# A minibinder against a dinitrogenase iron-molybdenum cofactor biosynthesis protein

The surface this binder covers consists mainly of two helical stretches and a glycine-rich loop, with hydrophobic side chains interspersed among polar ones. It belongs to a dinitrogenase iron-molybdenum cofactor biosynthesis protein from Thermodesulfobacteriota, possibly just one domain of it. All structures and binding effects described here are computed, and none is measured.

Target: MTRKTIAVPSMHPGGLDAMRAGHFGHCDVFTLVSVENNEIKDITIVENPPHTQGGCIGPVNTLYSNGAHALIVGGIGMRPLMGFRQYGIDVYYGPQGETVREVVDLLLRGELELIGDHQVCGGGGRMM

Starting binder, 84 residues: SSYNREFLAMFLNEDDDDDDASPEEEAEFFKNIYEVQRERFREYFEGGEGRGRGEEAEEYREFLREIRRIYLRLQEKVRRRQQQ

Co-folded model of the target and the binder:
Amino acid sequence: MTRKTIAVPSMHPGGLDAMRAGHFGHCDVFTLVSVENNEIKDITIVENPPHTQGGCIGPVNTLYSNGAHALIVGGIGMRPLMGFRQYGIDVYYGPQGETVREVVDLLLRGELELIGDHQVCGGGGRMM
Amino acid sequence: SSYNREFLAMFLNEDDDDDDASPEEEAEFFKNIYEVQRERFREYFEGGEGRGRGEEAEEYREFLREIRRIYLRLQEKVRRRQQQ
Repeated sequence: MTRKTIAVPSMHPGGLDAMRAGHFGHCDVFTLVSVENNEIKDITIVENPPHTQGGCIGPVNTLYSNGAHALIVGGIGMRPLMGFRQYGIDVYYGPQGETVREVVDLLLRGELELIGDHQVCGGGGRMM
Repeated sequence: SSYNREFLAMFLNEDDDDDDASPEEEAEFFKNIYEVQRERFREYFEGGEGRGRGEEAEEYREFLREIRRIYLRLQEKVRRRQQQ
């Protein structure tokens, strides 16, 4: 009943021990981490197709279609962020240098914050 | 709300089809938005607890109408591309 899917942009090949990609739209894959009762239960790897068209919108559709409830990023632009907000997908800011497992664990402990005005578009504090 | 207006302005500002998304991707994007936001409207304004009232509900209905108009326009564009 409390099962959630958390998406994490990841370096190839993805998975819990993969390093996170620094930018939402320029990752090799997405690691989708299934969480239930505050515990990681399963993972799924979803390819991020090359950017021939669609820029950041394609990945937003992809994560929605795969049932993501939340996303953890190191950086994201305003257009994809507003798309996720319209979809009801929560976007969290994750510190650099962590593995997928590490950043998901931080989220589960309540140590990450939703992306706010001060975290978008280069940290100028600009609200959407 | 102001978020909905800002959203529309950002995605409607330049009506060009260049490198942001294919018509198929944009149509899917707005279709999904419509489905999600229509369900939120139903739950929030039609669920019987009487949260927001006439003005807020009407603003939300107008937002849904705009999303639907965009989706239908993109759907027609996709149809025309498929006939090429």

The binder's first helix lies against target Arg79, Met82 and Gln86. A loop reaches toward target Gly54 and Ile57, and the third helix runs past target Asn61, Tyr64 and Tyr87. Each step makes two substitutions in the working design, the best binder so far, and is judged against it. Only improvements are carried forward.

## The first helix and the central hydrophobic patch

The first step, Phe7→Tyr + Asp20→Tyr, makes predicted affinity fall sharply. Binder Phe7 rests on target Met82 and Gln86, while binder Asp20 forms a salt bridge with target Arg79 and a main-chain hydrogen bond with Gly54. The variant has no reliable placement on the target. Losing the charge pair or pushing a hydroxyl into a packed site could each be responsible.

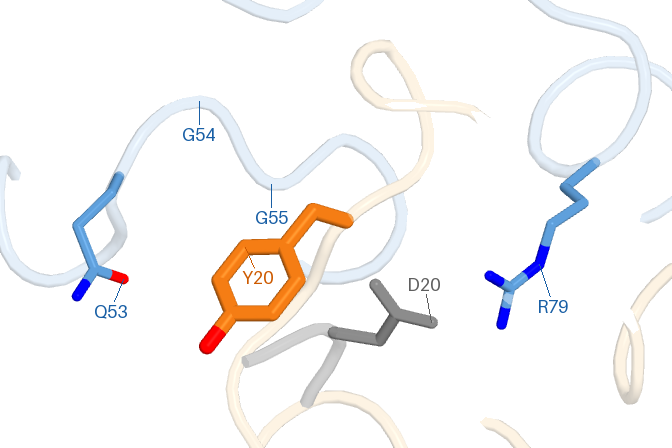
Asp20→Tyr near target Gln53, Gly54, Gly55 and Arg79, with the old side chain gray, the new one orange and target residues blue. In every panel, a dashed line is a polar contact in that particular model; only those that persist from model to model count as bonds in the text.

With Phe11→Ile + Phe29→Met, predicted affinity is lower. Both original rings touch target Ile57, with Phe11 also reaching target Arg79 and Phe29 reaching Gly83 and Tyr87. The new complex is too uncertain to read contacts from. Both replacements are hydrophobic, which suggests that shape matters somewhere in this patch.

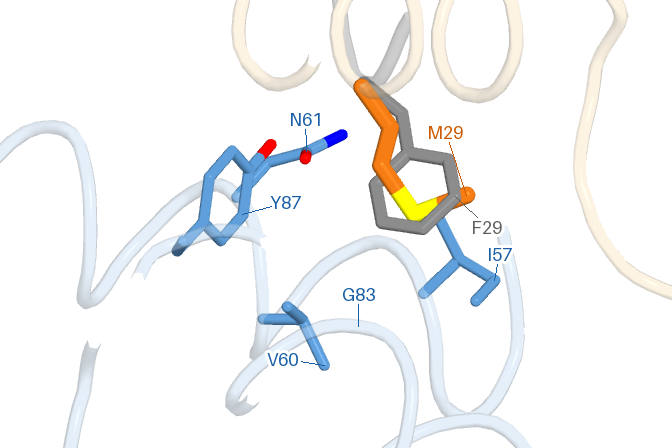
Phe29→Met with target Ile57, Val60, Asn61, Gly83 and Tyr87.

## The third helix and loop along target Ile57 and Asn61

Glu25→Tyr + Phe29→Leu is predicted to be deleterious. Binder Tyr25 lies on target Gly58 and keeps the backbone hydrogen bond to Asn61, but gives up the glutamate's bond to the Gly54 backbone. Binder Leu29 still meets target Ile57 and Tyr87, without the ring's contact with Gly83 or the backbone bond to Tyr87. Elsewhere, binder Val36 leaves target Tyr87, binder Glu6 nears the like-charged target Asp117, and binder Glu26 pairs with target Arg79. This step cannot tell us which substitution bears the cost.

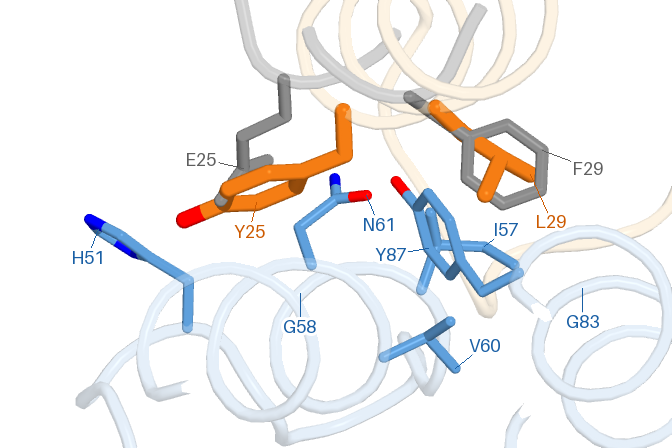
Glu25→Tyr + Phe29→Leu with target Ile57, Gly58, Asn61, Gly83 and Tyr87.

Asp19→Asn + Glu25→Leu leaves predicted affinity about where it was. Binder residue 19, in the second helix, only grazes target Gln53 as aspartate and has no steady partner as asparagine. Leu25 trades the bond to target Gly54 for packing on Ile57, Gly58 and Asn61, keeping the backbone bond to Asn61. Binder Phe29 gains contact with that asparagine as binder Glu28 loses it. The gains and losses may simply balance.

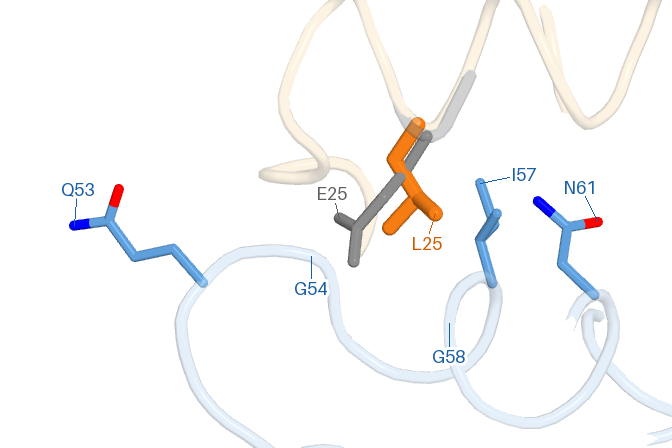
Glu25→Leu with target Gly54, Ile57, Gly58 and Asn61.

Ala21→Phe + Ile33→Val is predicted to be neutral. In the binder loop, Phe21 extends the alanine's contact with target Ile57 to Gly55 and Arg79, while Val33 sits on target Gln86 and Tyr87 as isoleucine does. Binder Glu6 again approaches target Asp117. Covering more surface brings no net gain here, and the starting sequence remains the working design.

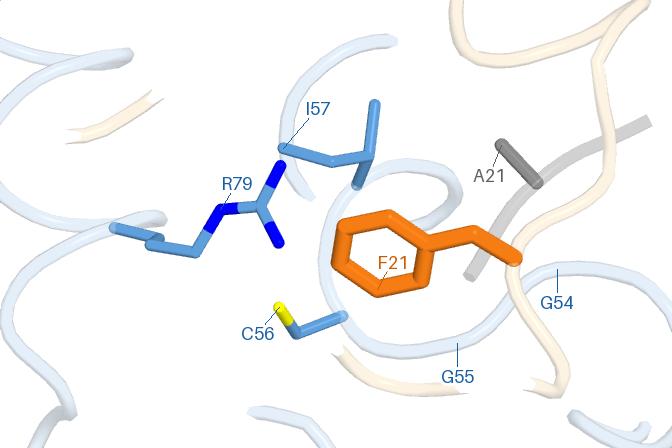
Ala21→Phe with target Gly55, Cys56, Ile57 and Arg79.

## The face formed by target Arg79, Met82 and Gln86

Predicted affinity falls steeply with Phe7→Tyr + Phe11→Met. These phenylalanines sit a turn apart on the binder's first helix and together span target Ile57, Arg79, Met82 and Gln86. Once one gains a hydroxyl and the other becomes a flexible chain, no dependable binding mode emerges. Tyr7 is common to this step and the first, making it suspect, though it is never tested alone.

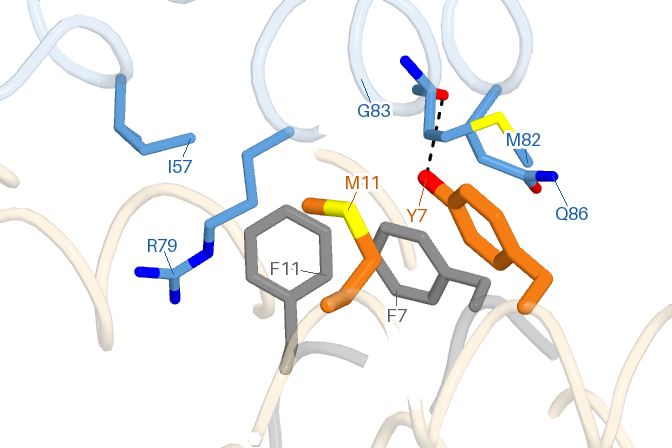
Phe7→Tyr + Phe11→Met with target Ile57, Arg79, Met82 and Gln86.

Met10→Ala + Phe29→Leu raises predicted affinity. Binder Met10 spreads over target Met78, Arg79 and Met82; alanine keeps only the Met82 packing but adds a backbone hydrogen bond to Arg79. Leu29 retains target Ile57 and Tyr87, and binder Tyr3 gains a backbone bond to target Gln86. The smaller side chains may let the helices seat better. Leu29 also appears in the losing pair with Tyr25, so its partner evidently matters. Both substitutions enter the working design.

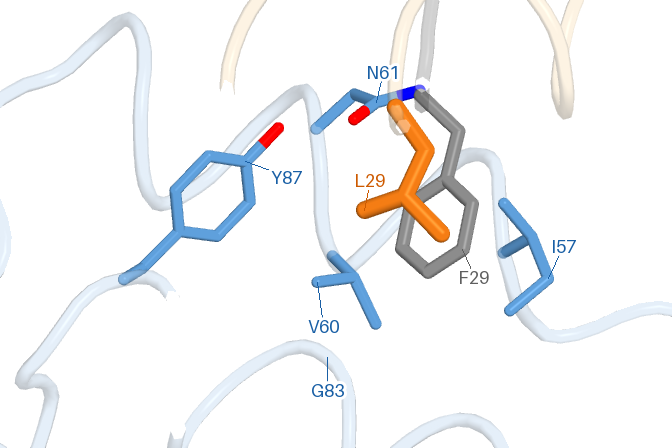
Phe29→Leu with target Ile57, Val60, Gly83 and Tyr87.

Tyr3→Trp + Ala10→Gly is expected to hurt. Tyrosine packs on target Arg85 and makes the backbone bond to Gln86, whereas tryptophan only brushes Gln86. Glycine loses the bond to target Arg79 and scarcely reaches Met82. Alanine's methyl group may be useful both for packing and for stabilizing the helix, although contacts weaken at both positions.

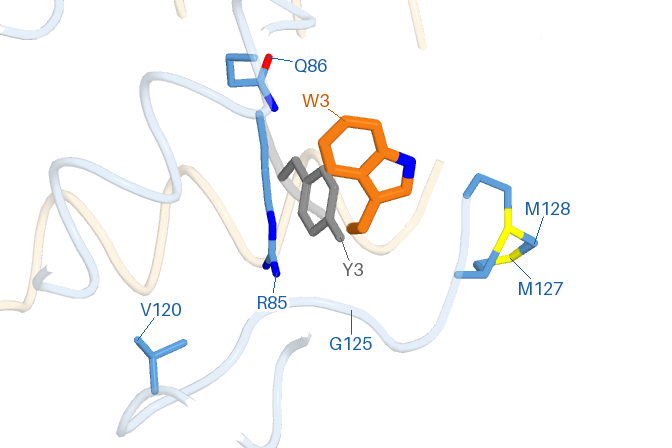
Tyr3→Trp with target Arg85, Gln86, Val120, Met127 and Met128.

With Phe7→Met + Phe11→Val, predicted affinity is far lower. In the working design, Phe7 covers target Met82, Gly83 and Gln86, and Phe11 covers Ile57 and Arg79. The variant cannot be placed with confidence. Presumably these smaller aliphatic side chains fail to reproduce the broad, rigid surface of the two rings.

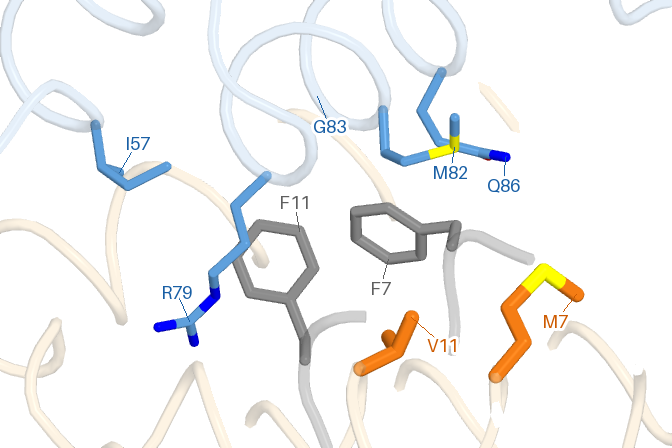
Phe7→Met + Phe11→Val, laid onto the earlier design's pose, with target Ile57, Arg79, Met82 and Gln86.

Phe11→Tyr + Val36→Pro is predicted to be strongly deleterious. The first substitution adds a hydroxyl to the ring lying on target Ile57 and Arg79. The second puts proline into the binder's third helix, where valine touches target Tyr64. No trustworthy complex results. Proline could disrupt the helix by itself, so this says little about tyrosine at position 11.

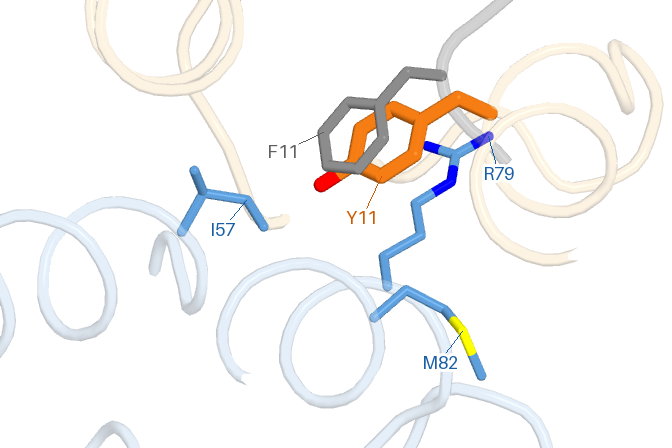
Phe11→Tyr with target Ile57, Arg79 and Met82.

Predicted affinity falls with Ala10→Arg + Asp19→Glu. Binder Arg10 packs on target Met78 and Met82 and forms a salt bridge with Asp117, but the backbone bonds from binder residues 10 and 3 to target Arg79 and Gln86 disappear. Glu19 loses the aspartate's faint touch on target Gly54 through Cys56. As with methionine, a long side chain at position 10 may keep the helix from seating well, despite the new charge pair.

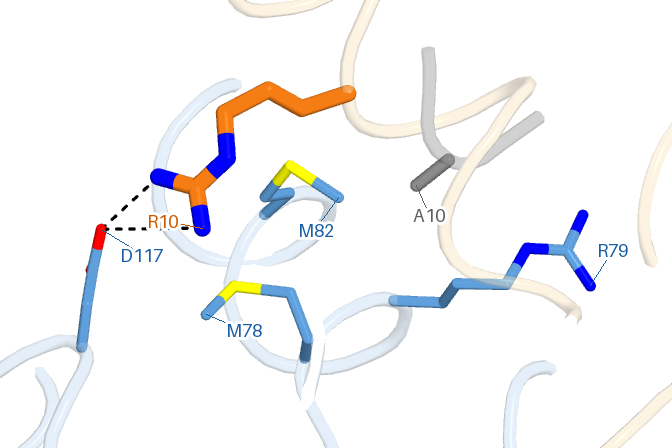
Ala10→Arg with target Met78, Arg79, Met82 and Asp117.

## The third helix and the amino terminus

Asp19→Glu + Glu25→Gln makes no appreciable difference to predicted affinity. Glu19 again has no steady partner. Gln25 keeps the contacts with target Gly58 and Asn61, adds a further hydrogen bond to Asn61, and touches target Ile57 as binder Ala21 loses it. Since Glu19 is tolerated here, Arg10 is the likelier cause of the preceding loss.

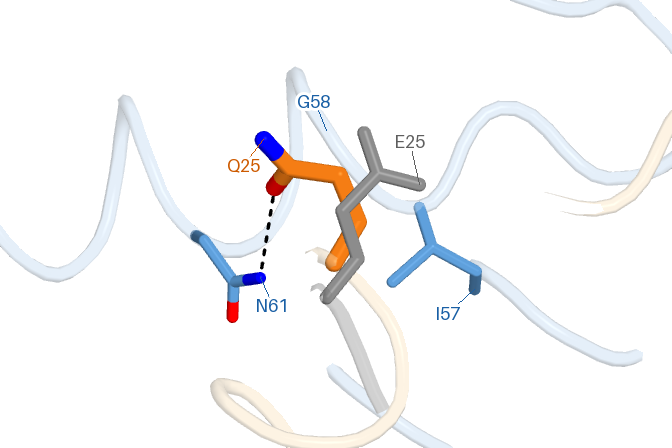
Glu25→Gln with target Ile57, Gly58 and Asn61.

Tyr3→Glu + Glu25→Gln is predicted to be neutral too. Binder Glu3 still lies against target Arg85 but lacks the backbone bond to Gln86, which therefore seems dispensable. Gln25 this time merely reproduces the glutamate's contacts with target Gly58 and Asn61, so its extra hydrogen bond is not a consistent feature.

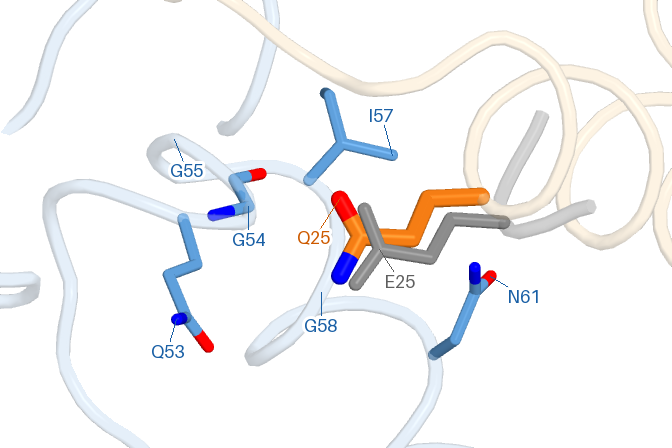
Glu25→Gln with target Gly54, Ile57, Gly58 and Asn61.

For Tyr3→Glu + Leu29→Phe, predicted affinity is lower. Glu3 makes only glancing contact with target Arg85 and Gln86. The restored Phe29 adds target Val60, Gly83 and a backbone bond to Tyr87 to the leucine's packing on Ile57 and Tyr87. Those added contacts do not explain a loss. Because Glu3 is tolerated beside Gln25, however, the ring is the likelier cause, perhaps through crowding.

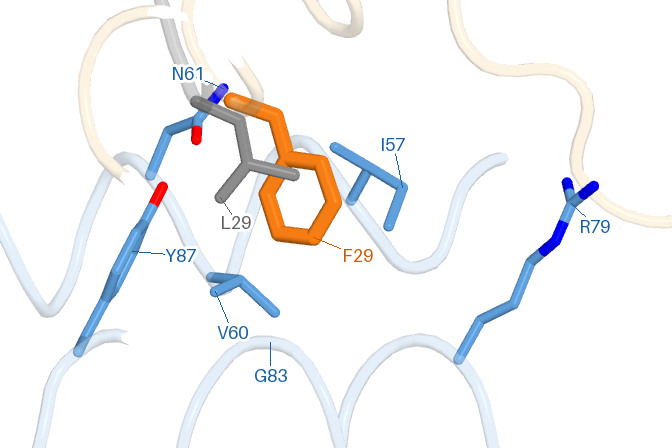
Leu29→Phe with target Ile57, Val60, Gly83 and Tyr87.

Tyr3→Glu + Phe45→Leu is expected to help. Glu3 again packs on target Arg85 without the bond to Gln86, and binder residue 45, farther along the third helix, has no steady target contact before or after. The contacts offer no explanation. Glu3 brings no gain in its other pairings, so Leu45 may act through the binder's own packing. The working design takes both.

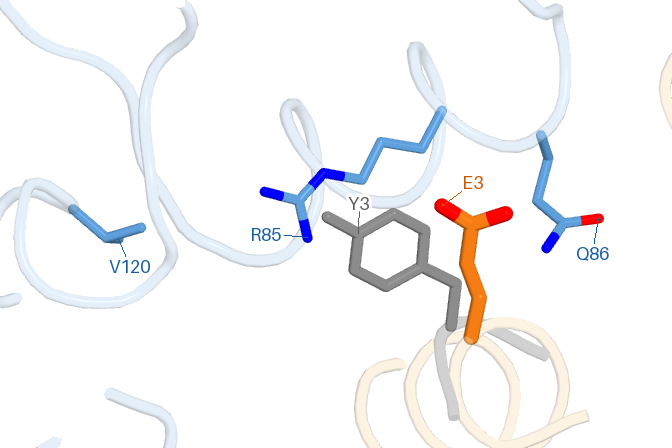
Tyr3→Glu with target Arg85, Gln86 and Val120.

Predicted affinity rises with Glu26→Leu + Gln37→Glu. Binder residue 26 exchanges a salt bridge with target Arg79 for packing on Ile57. Glu37 keeps a hydrogen bond to target Gln86 but loses the one to its backbone, which binder Arg40 now supplies. Binder Ala10 also settles against target Met82. Fuller burial of Ile57 and the rearranged bonds around Gln86 are both plausible contributors, and the pair is carried forward.

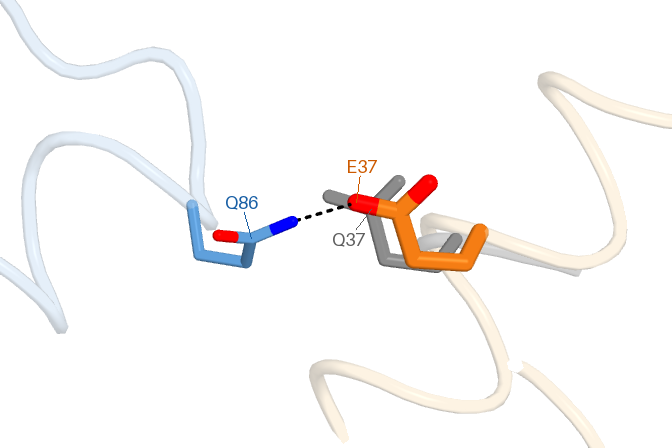
Gln37→Glu with target Gln86.

## The rim of the interface

Glu6→Ala + Gly52→Ala leaves predicted affinity essentially unchanged. Alanine at binder position 6 removes a negative charge near target Asp117 and only skims Met82. Binder residue 52 sits in a loop with no steady target contact in either form. The apparent repulsion probably costs little, perhaps because water screens it.

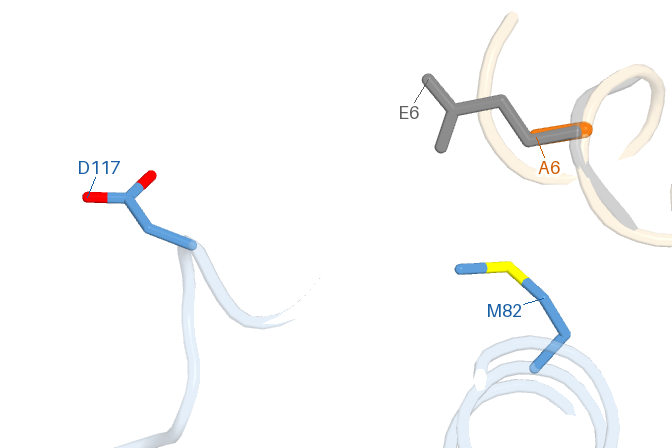
Glu6→Ala with target Met82 and Asp117.

Asp18→Glu + Phe63→Tyr is predicted to be neutral. The longer acid at binder position 18 just reaches target Arg79, where aspartate has no steady contact. In the binder's fourth helix, Tyr63 turns a faint touch on target Gln86 into a hydrogen bond. That bond may do little more than replace one with water, and neither substitution is kept.

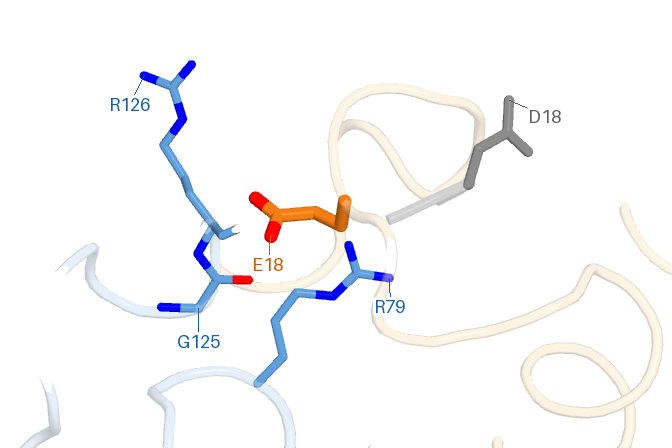
Asp18→Glu, with the old binder laid onto the new pose, near target Arg79, Gly125 and Arg126.

## The complex as a whole

The best design of the run carries Tyr3→Glu + Met10→Ala + Glu26→Leu + Phe29→Leu + Gln37→Glu + Phe45→Leu. Its predicted affinity is far higher than that of the starting binder, and its interface is modelled with confidence.

Final binder: SSENREFLAAFLNEDDDDDDASPEELAELFKNIYEVERERFREYLEGGEGRGRGEEAEEYREFLREIRRIYLRLQEKVRRRQQQ

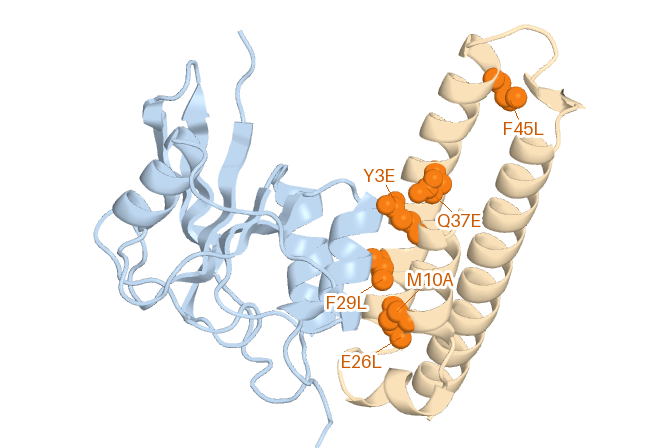
The whole final complex, with the target pale blue, the binder pale orange and side chains that differ from the start as orange spheres.

## What this target wants from a binder

The predictions favor hydrophobic cover over target Ile57, Met82 and Tyr87, with side chains sized to each site. On the binder's first helix, that means phenylalanine at 7 and 11 and alanine at 10. On the third, it means leucine at 26 and 29 around target Ile57, with Ile33 and Val36 continuing toward target Tyr87 and Tyr64. Every substitution comes paired, so these individual preferences remain inferences.

Polar groups frame the patch. Binder Asp20 pairs with target Arg79 and makes main-chain bonds to Gly54, Cys56 and Ile57. Binder Asn32 bonds to target Tyr87, while binder Asn4, Glu37 and Arg40 bond to target Gln86. Binder positions 3, 6, 18, 19, 21, 25 and 63 look more permissive, and added contacts there bring no clear predicted gain.

The predictions argue most strongly against replacing binder Phe7 or Phe11, since every variant that does so loses a well-defined complex. They also disfavor the pairs that put glycine or a long side chain at 10, restore phenylalanine at 29, place tyrosine at 20 or 25, or introduce proline into the third helix.